Biochemist: The site on glycolipid transfer protein 3, isoform 2, from flowering plants, is largely helical and nonpolar, with scattered polar and acidic groups. How does a minibinder cover that greasy surface without stranding those groups away from water?

The target is: MRLEKMWESDPLVYSNLVEILRKEAKEGSSRKPKSCSRAALWLTRAMDFTLALLQRLVKDMSQNMEQAIEECYNLTIKPWHGWISSAAFKVALKLVPNNNTFINVLAAKDETHQMVQDDITSLISLLIPLLSQLHSILELYEVSKLKSP

The starting binder is: MSDELINELFKIRFFTRRGLNSDPTRKYIRRKIKPAYREFIEEVEEDEDGDGTDDDDDDTEEEILDTFIDTVIEIIGDIALPAKLRYFLRRR

The two are predicted to dock like this:
């Protein structure tokens, strides 16, 4: 709850995140499996994947979603995955519904593709500067290159 | 605003994964992947660090399976994030 009370008084400062990352760096705990630094890193990488997928959707909501998801994964998360995690991705990809089902989850049945794409444009606008800041902070504290097995 | 957005992204991702990480879902995933997972485990055991010794094979196998399922759940949750984020945006 404490972070939610620091609502936007300084749009370029993520004060609690920076303090958490600095504290873990001082303590030598940044690389531990359950560290806040690792959680922030994987959130950032998940958002990189999500941004890539949103960018494809804003251009074409009729594309093959399995292929789109795989290409976005290859671009963003795969470099940080070892063979175990990559095998898990292939399993997860088989569980992804087809394009029609994916779009039906994304959009209500009475919404046009344009209405969804307008929202996606707004999400992209919010995510780009946020991810730039997150990556900069993670690089400053030298955790941006952690991988998973 | 940026702190609030980061907080909401953490919450959305956390609760998506928490909702997927249930005993029924884990059992479903386990059953769907069991043949491929057995082939994967056999390949890993054959390709262990050659010169290294691994002293706890039985516990290691179950631990690897749980980690594999955790990773599948994480990735499925991340694939669902566009819809979750759009729902969050629409509440504005």
């Amino acid at each position: 709850m404490r972070l939610e009370k620091m609502w936007e008084s300084d749009p370029l400062v993520y004060s609690n995140l920076v303090e958490i990352l600095r504290k873990e760096a001082k303590e030598g705990s940044s690389r531990k499996p359950k560290s806040c630094s690792r959680a922030a890193l994987w959130l950032t990488r998940a958002m990189d994947f999500t941004l890539a997928l949103l960018q494809r959707l804003v251009k074409d909501m009729s594309q093959n979603m399995e292929q789109a998801i795989e290409e976005c994964y290859n671009l963003t998360i795969k470099p940080w995955h070892g063979w175990i995690s990559s095998a898990a991705f292939k399993v997860a990809l088989k569980l992804v519904p087809n394009n029609n089902t994916f779009i039906n989850v994304l959009a209500a049945k009475d919404e046009t593709h344009q209405m969804v794409q307008d929202d996606i444009t707004s999400l992209i606008s919010l995510l780009i500067p946020l991810l730039s800041q997150l990556h900069s902070i993670l690089e400053l504290y030298e955790v941006s290159k952690l991988k998973s097995p | 605003m940026s702190d609030e957005l980061i907080n909401e992204l953490f919450k959305i991702r956390f609760f998506t994964r928490r909702g997927l990480n249930s005993d029924p879902t884990r059992k479903y995933i386990r059953r769907k992947i069991k043949p491929a997972y057995r082939e994967f485990i056999e390949e890993v055991e054959e390709d262990e660090d050659g010169d290294g010794t691994d002293d706890d094979d039985d516990d290691t196998e179950e631990e690897i399976l749980d980690t594999f399922i955790d990773t599948v759940i994480e990735i499925i949750g991340d694939i669902a994030l566009p819809a979750k984020l759009r729902y969050f945006l629409r509440r504005r």

Structural biologist: We can compare candidates, each made from the best design so far and judged against it. All structures and binding outcomes here are predictions, untested by experiment. Residues are the binder's unless assigned to the target.

Biochemist: What does L9F/Y28L/F68N do?

Structural biologist: It is predicted to weaken binding greatly. On helix 3, F68 covers target A87, A88 and V91, whereas polar N68 meets only target I84. F9 trades target L43 for L127 and L130, L28 settles against target L95, and the binder shifts. Losing the aromatic cover is a plausible cause, though it is not isolated.

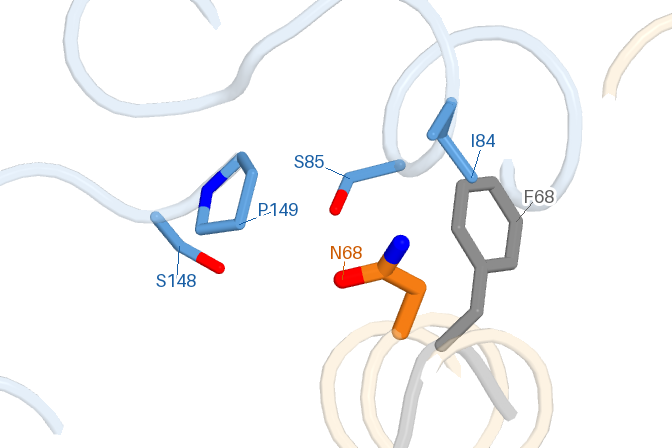
F68N near target I84 and S85, with the old binder laid onto the new pose, the old side chain gray, the new one orange and target residues blue. Each close-up shows one of several predicted models, with close polar atoms joined by dashes; the text counts only contacts that most of the models share.

Biochemist: And S2F/I75W/D78F?

Structural biologist: That is a poorer predicted binder. F2 reaches target P129, L130 and Q133, W75 adds target F49, Y73 and I77, and F78 adds target A46. But V72 loses target A88 and V91, so the extra bulk may disturb neighboring packing.

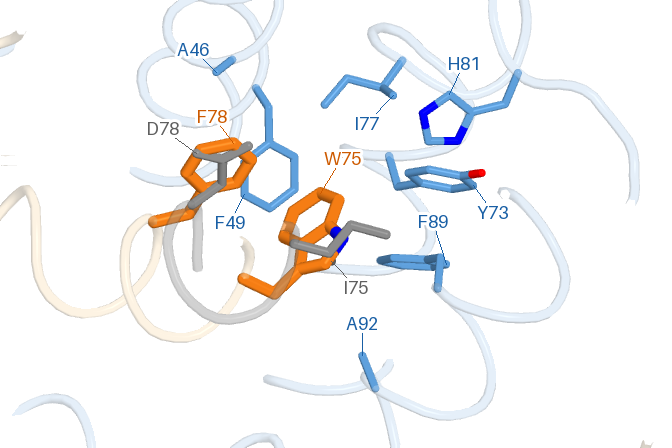
I75W/D78F among target A46, F49, Y73, I77 and F89.

Biochemist: What about L5V/F68M/R86E?

Structural biologist: It is predicted to be harmful. R86 forms salt bridges with target E111 and D119 and a hydrogen bond to the target's L106 backbone. Glutamate gives these up and brings negative charge beside those acids, probably repelling them. M68 also retains only target A87, while V5 keeps target L130.

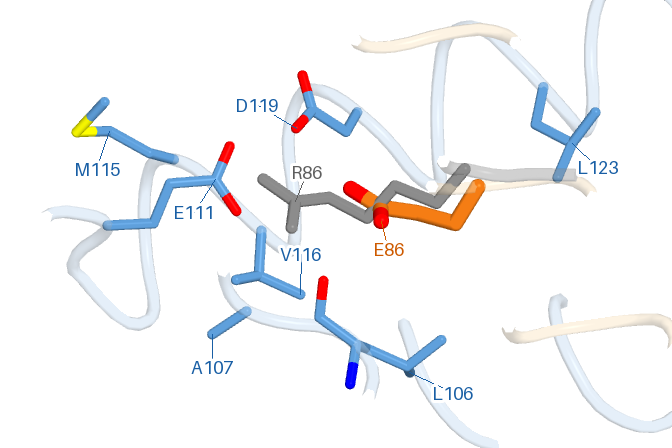
R86E beside target L106, E111 and D119.

Biochemist: How does D3E/I6L/V72I fare?

Structural biologist: It is predicted to be neutral, so the starting design stays. I72 meets the same target A88, V91 and A92 as valine, E3 adds target V13, and L6 exchanges target L130 for L134. Each mutation preserves its side chain's character, which may explain the tolerance.

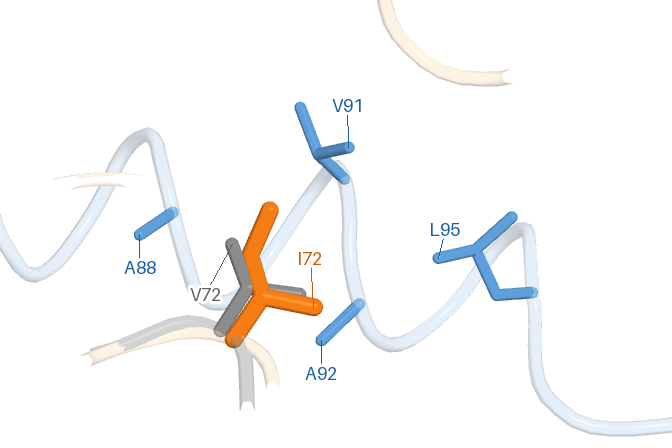
V72I with target A88, V91 and A92.

Biochemist: And A83F alone?

Structural biologist: Predicted binding is about the same, and the mutation is not kept. Alanine touches target V105 and L106; the ring also reaches target L53, M65 and F102. There seems to be room, but filling it brings no clear advantage.

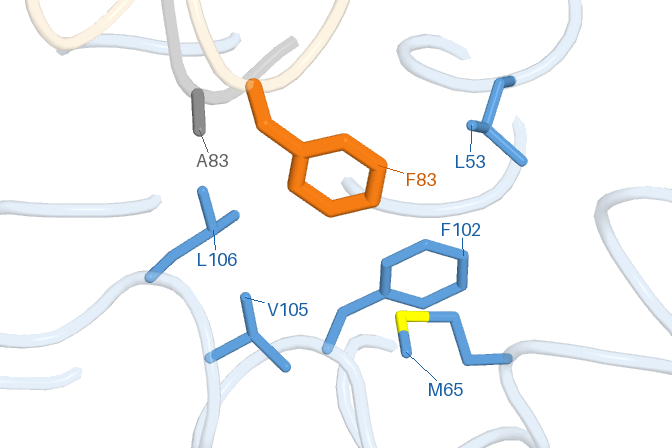
A83F amid target L53, M65, F102, V105 and L106.

Biochemist: What happens with P82S/R86A/L89M?

Structural biologist: It is predicted to be strongly deleterious. A86 cannot make arginine's salt bridges or hydrogen bond. S82 hydrogen-bonds to target T50 but loses proline's contact with target L53, M89 trades target D119 for L126, and the binder moves. Lost charge pairing probably contributes, though the other mutations may too.

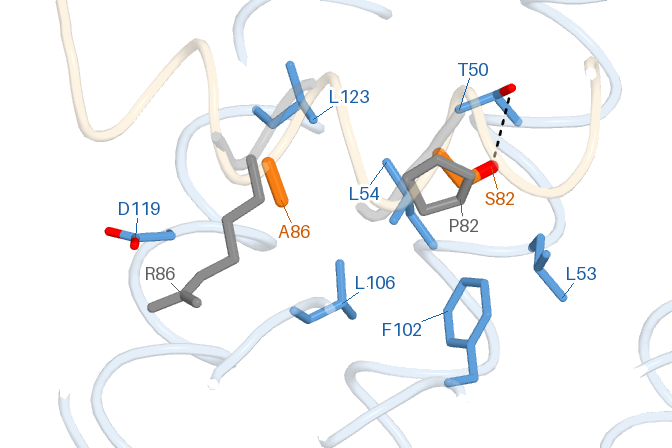
P82S/R86A near target T50, L53, L106 and D119.

Biochemist: What does I76L do?

Structural biologist: It is predicted to strengthen binding, and becomes the best design so far. Both isomers lie against target A92 and L95 from helix 3, so the contacts do not explain the gain.

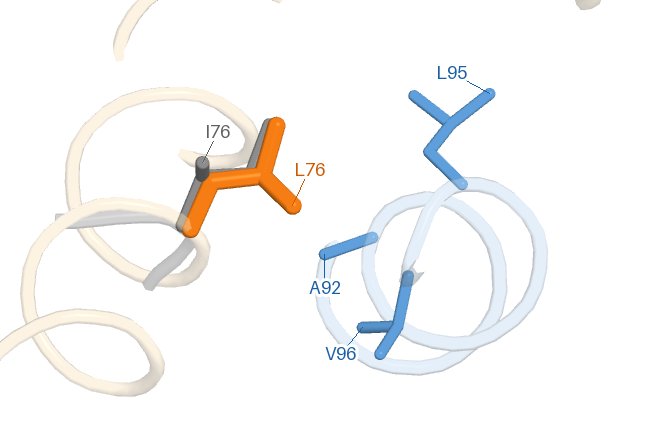
I76L beside target A92, L95 and V96.

Biochemist: And F10A/F40M/L89N on top of that?

Structural biologist: This is a better predicted binder, and all three mutations are carried forward. On helix 1, F10 lies against target A39, A40 and L43, whereas A10 touches target L12. Nearby, I6 gains target L17, K11 gains target W7, and N7 hydrogen-bonds to the target's S15 backbone. N89 keeps target L123 and adds a hydrogen bond to target S122, while M40 keeps target W83. Removing the ring at position 10 may let helix 1 settle differently, but no single mutation can take the credit.

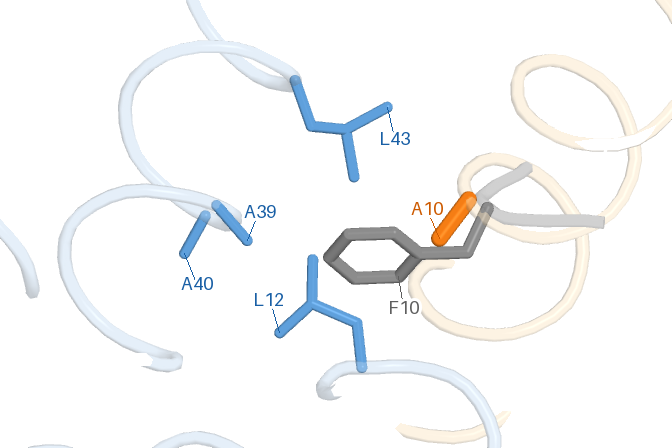
F10A with target L12, A39, A40 and L43.

Biochemist: How about N7Q/F15A/P82A?

Structural biologist: It is predicted to weaken binding. Q7 loses the hydrogen bond to target S15, A15 gives up target L3 and W7, and A82 touches target L54 instead of T50 and L53. Any of these could matter.

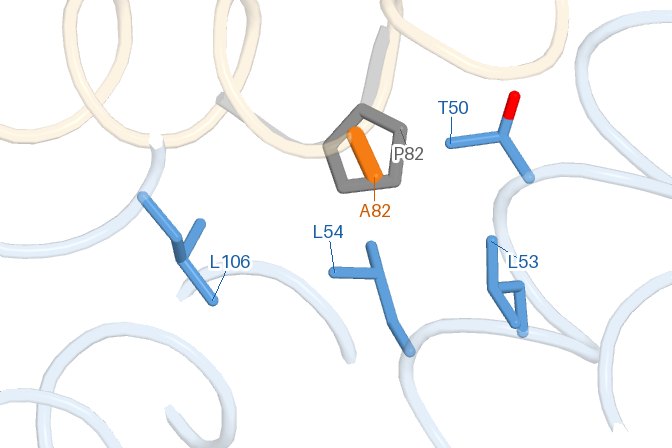
P82A near target T50, L53 and L54.

Biochemist: And P82A by itself?

Structural biologist: That too is predicted to be harmful. Alanine again leaves target T50 and L53 for L54. Proline's ring may fit that spot better, or its rigidity may shape this stretch of helix 3.

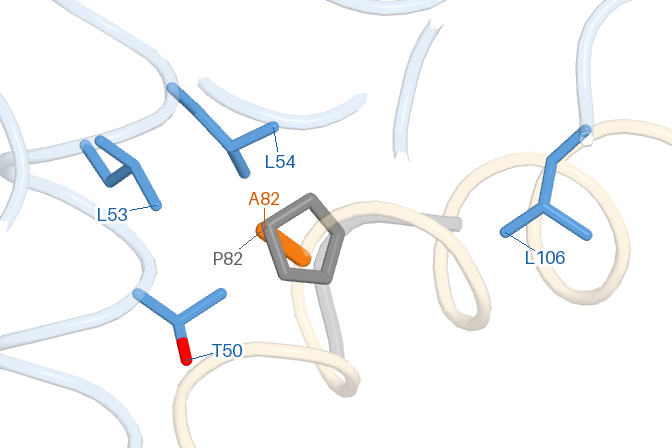
P82A with target T50, L53, L54 and L106.

Biochemist: What comes of L76T/D78S/L85E?

Structural biologist: A far poorer predicted binder. T76 lets go of target A92 and L95, and E85 loses target M47 while staying against target L123. S78 still touches target F49, but the binder shifts. Polar and charged groups probably make poor substitutes for leucines facing these nonpolar surfaces.

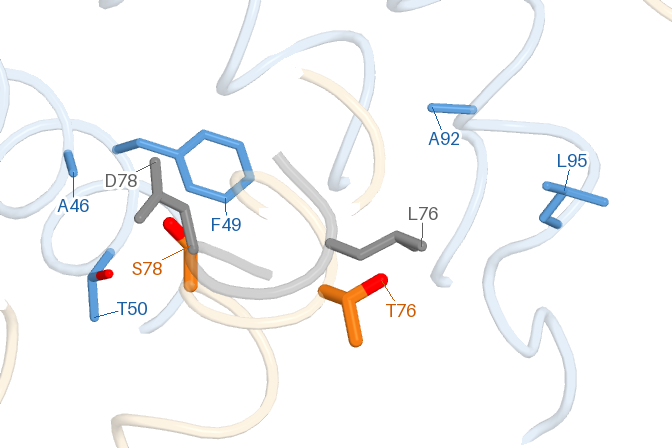
L76T/D78S near target F49, A92 and L95.

Biochemist: What about L9Q?

Structural biologist: It is predicted to be very harmful. L9 rests on target M47 and L130; glutamine finds no lasting partner. The binder repositions, with L5 losing target L126 and L130, and I6 losing target L17. This suggests that a nonpolar position 9 helps hold helix 1 in place.

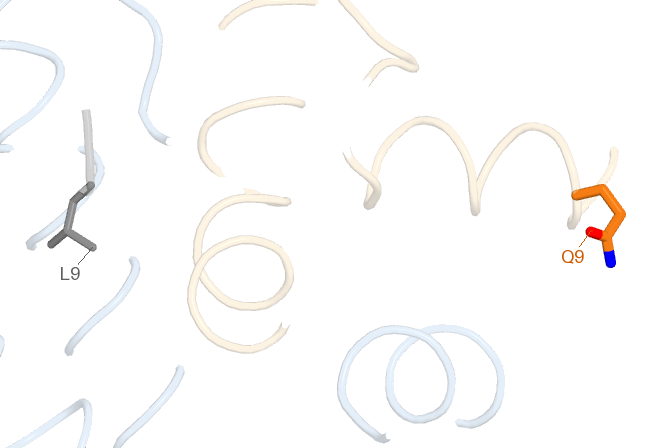
L9Q, with the old binder laid onto the new pose and no target residue near enough to draw.

Biochemist: And L76P?

Structural biologist: It is predicted to weaken binding severely. Leucine sits against target A92 and L95, but the proline variant cannot be placed reliably, so its contacts are unknown. Proline lacks a backbone amide hydrogen and probably disrupts helix 3 here.

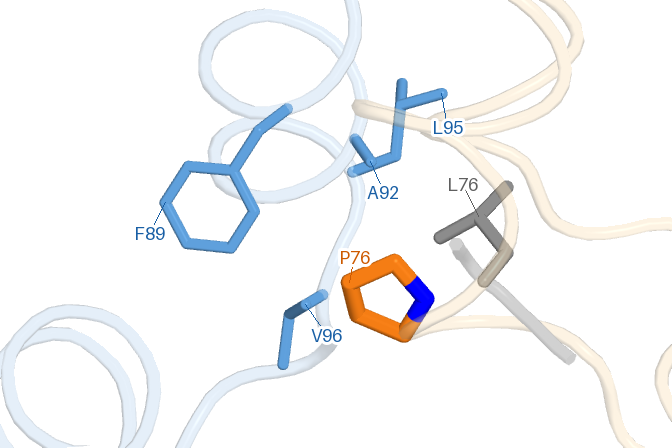
L76P laid onto the earlier design's pose, near target F89, A92, L95 and V96.

Biochemist: How does K11W/F68D/V72F turn out?

Structural biologist: It is predicted to be highly deleterious. D68 abandons target A87, A88 and V91 and only grazes target I84. F72 keeps target V91 but loses A88 and A92, while W11 stays on target W7. Charge and extra bulk plausibly suit this alanine-rich target helix poorly, though their effects cannot be separated.

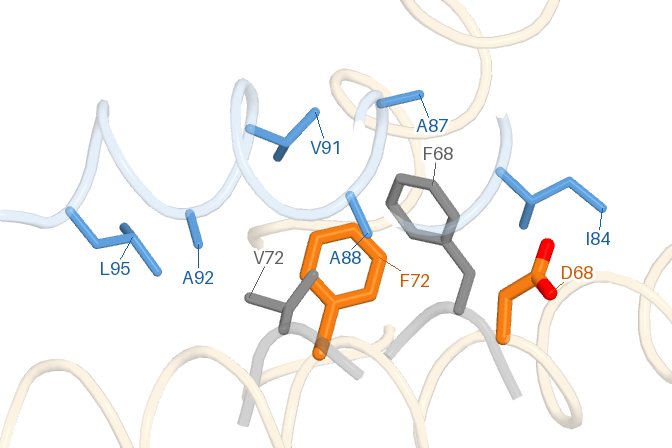
F68D/V72F along target I84, A87, A88, V91 and A92.

Biochemist: What of I6V/F14A/L76I?

Structural biologist: It is predicted to be harmless, but is not adopted. V6 keeps target L134 while losing L17 and L130, A14 touches target E4 instead of M6 and D10, and I76 retains leucine's partners. The contacts do not show why undoing I76L has no clear cost in this combination.

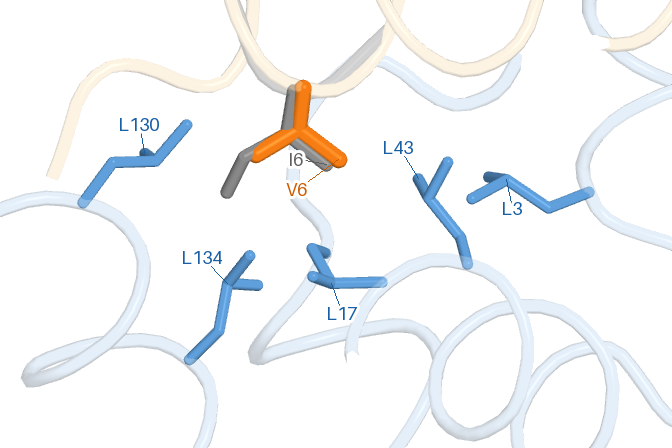
I6V among target L17, L130 and L134.

Biochemist: And T67Q?

Structural biologist: The prediction is neutral, and threonine stays. Neither side chain at this helix 3 position makes a persistent contact with the target, which probably explains the result.

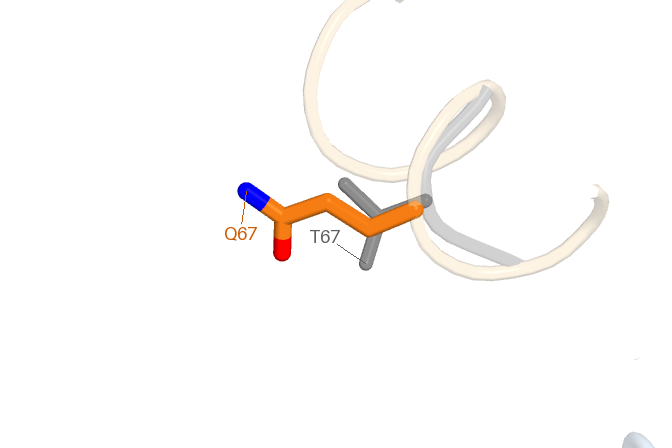
T67Q, with no target residue close enough to draw.

Biochemist: What does I6L/I75T/L81F do?

Structural biologist: It is predicted to be deleterious. L6 loses target L130, and T75 loses target A88 while bringing a hydroxyl toward target F89 and A92. F81 engages target L43, A46 and M47, where leucine hardly reaches the target. Since I6L appears in a neutral candidate earlier, suspicion leans toward the other two mutations, without proof.

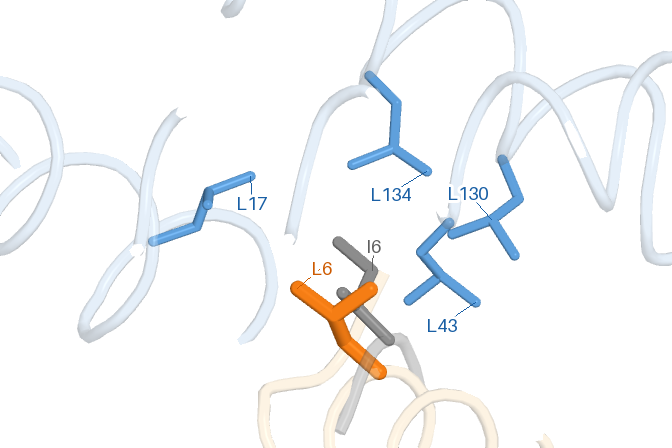
I6L beside target L17, L43, L130 and L134.

Biochemist: Which design comes out best overall?

Structural biologist: The one carrying F10A/F40M/I76L/L89N, a better predicted binder than the start, with a confidently modelled interface.

Its sequence is: MSDELINELAKIRFFTRRGLNSDPTRKYIRRKIKPAYREMIEEVEEDEDGDGTDDDDDDTEEEILDTFIDTVIEILGDIALPAKLRYFNRRR

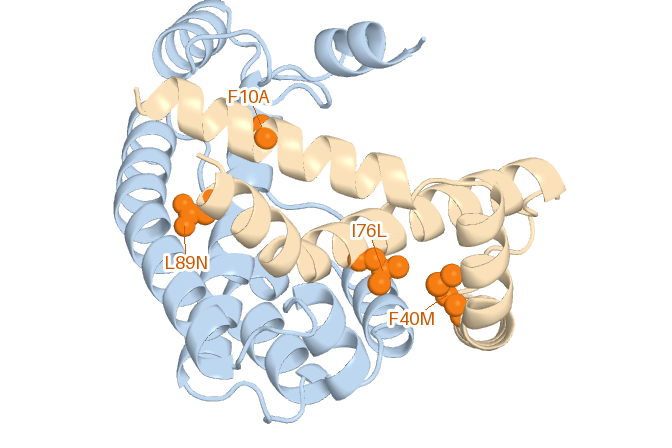
The whole final complex, with the target pale blue, the binder pale orange and the F10A/F40M/I76L/L89N side chains as orange spheres.

Biochemist: So what does this target want from a binder?

Structural biologist: The predictions favor well-fitted nonpolar side chains on helices 1 and 3. Single mutations support leucine at 9 against target M47 and L130, leucine at 76 against target A92 and L95, and proline at 82 against target T50 and L53. Combined mutations suggest phenylalanine at 68, valine or isoleucine at 72, and isoleucine at 75 along the target's A87 to A92 stretch, with leucine at 85 against target M47 and L123.

They also favor arginine at 86, facing target E111 and D119 alongside R90. A small residue at 10 and a hydrogen-bonding one at 89 are supported only as a package with M40. The predictions argue against polar replacements at 9, 68 or 76, an acid at 86, proline at 76, and adding aromatic bulk merely to touch more of the target.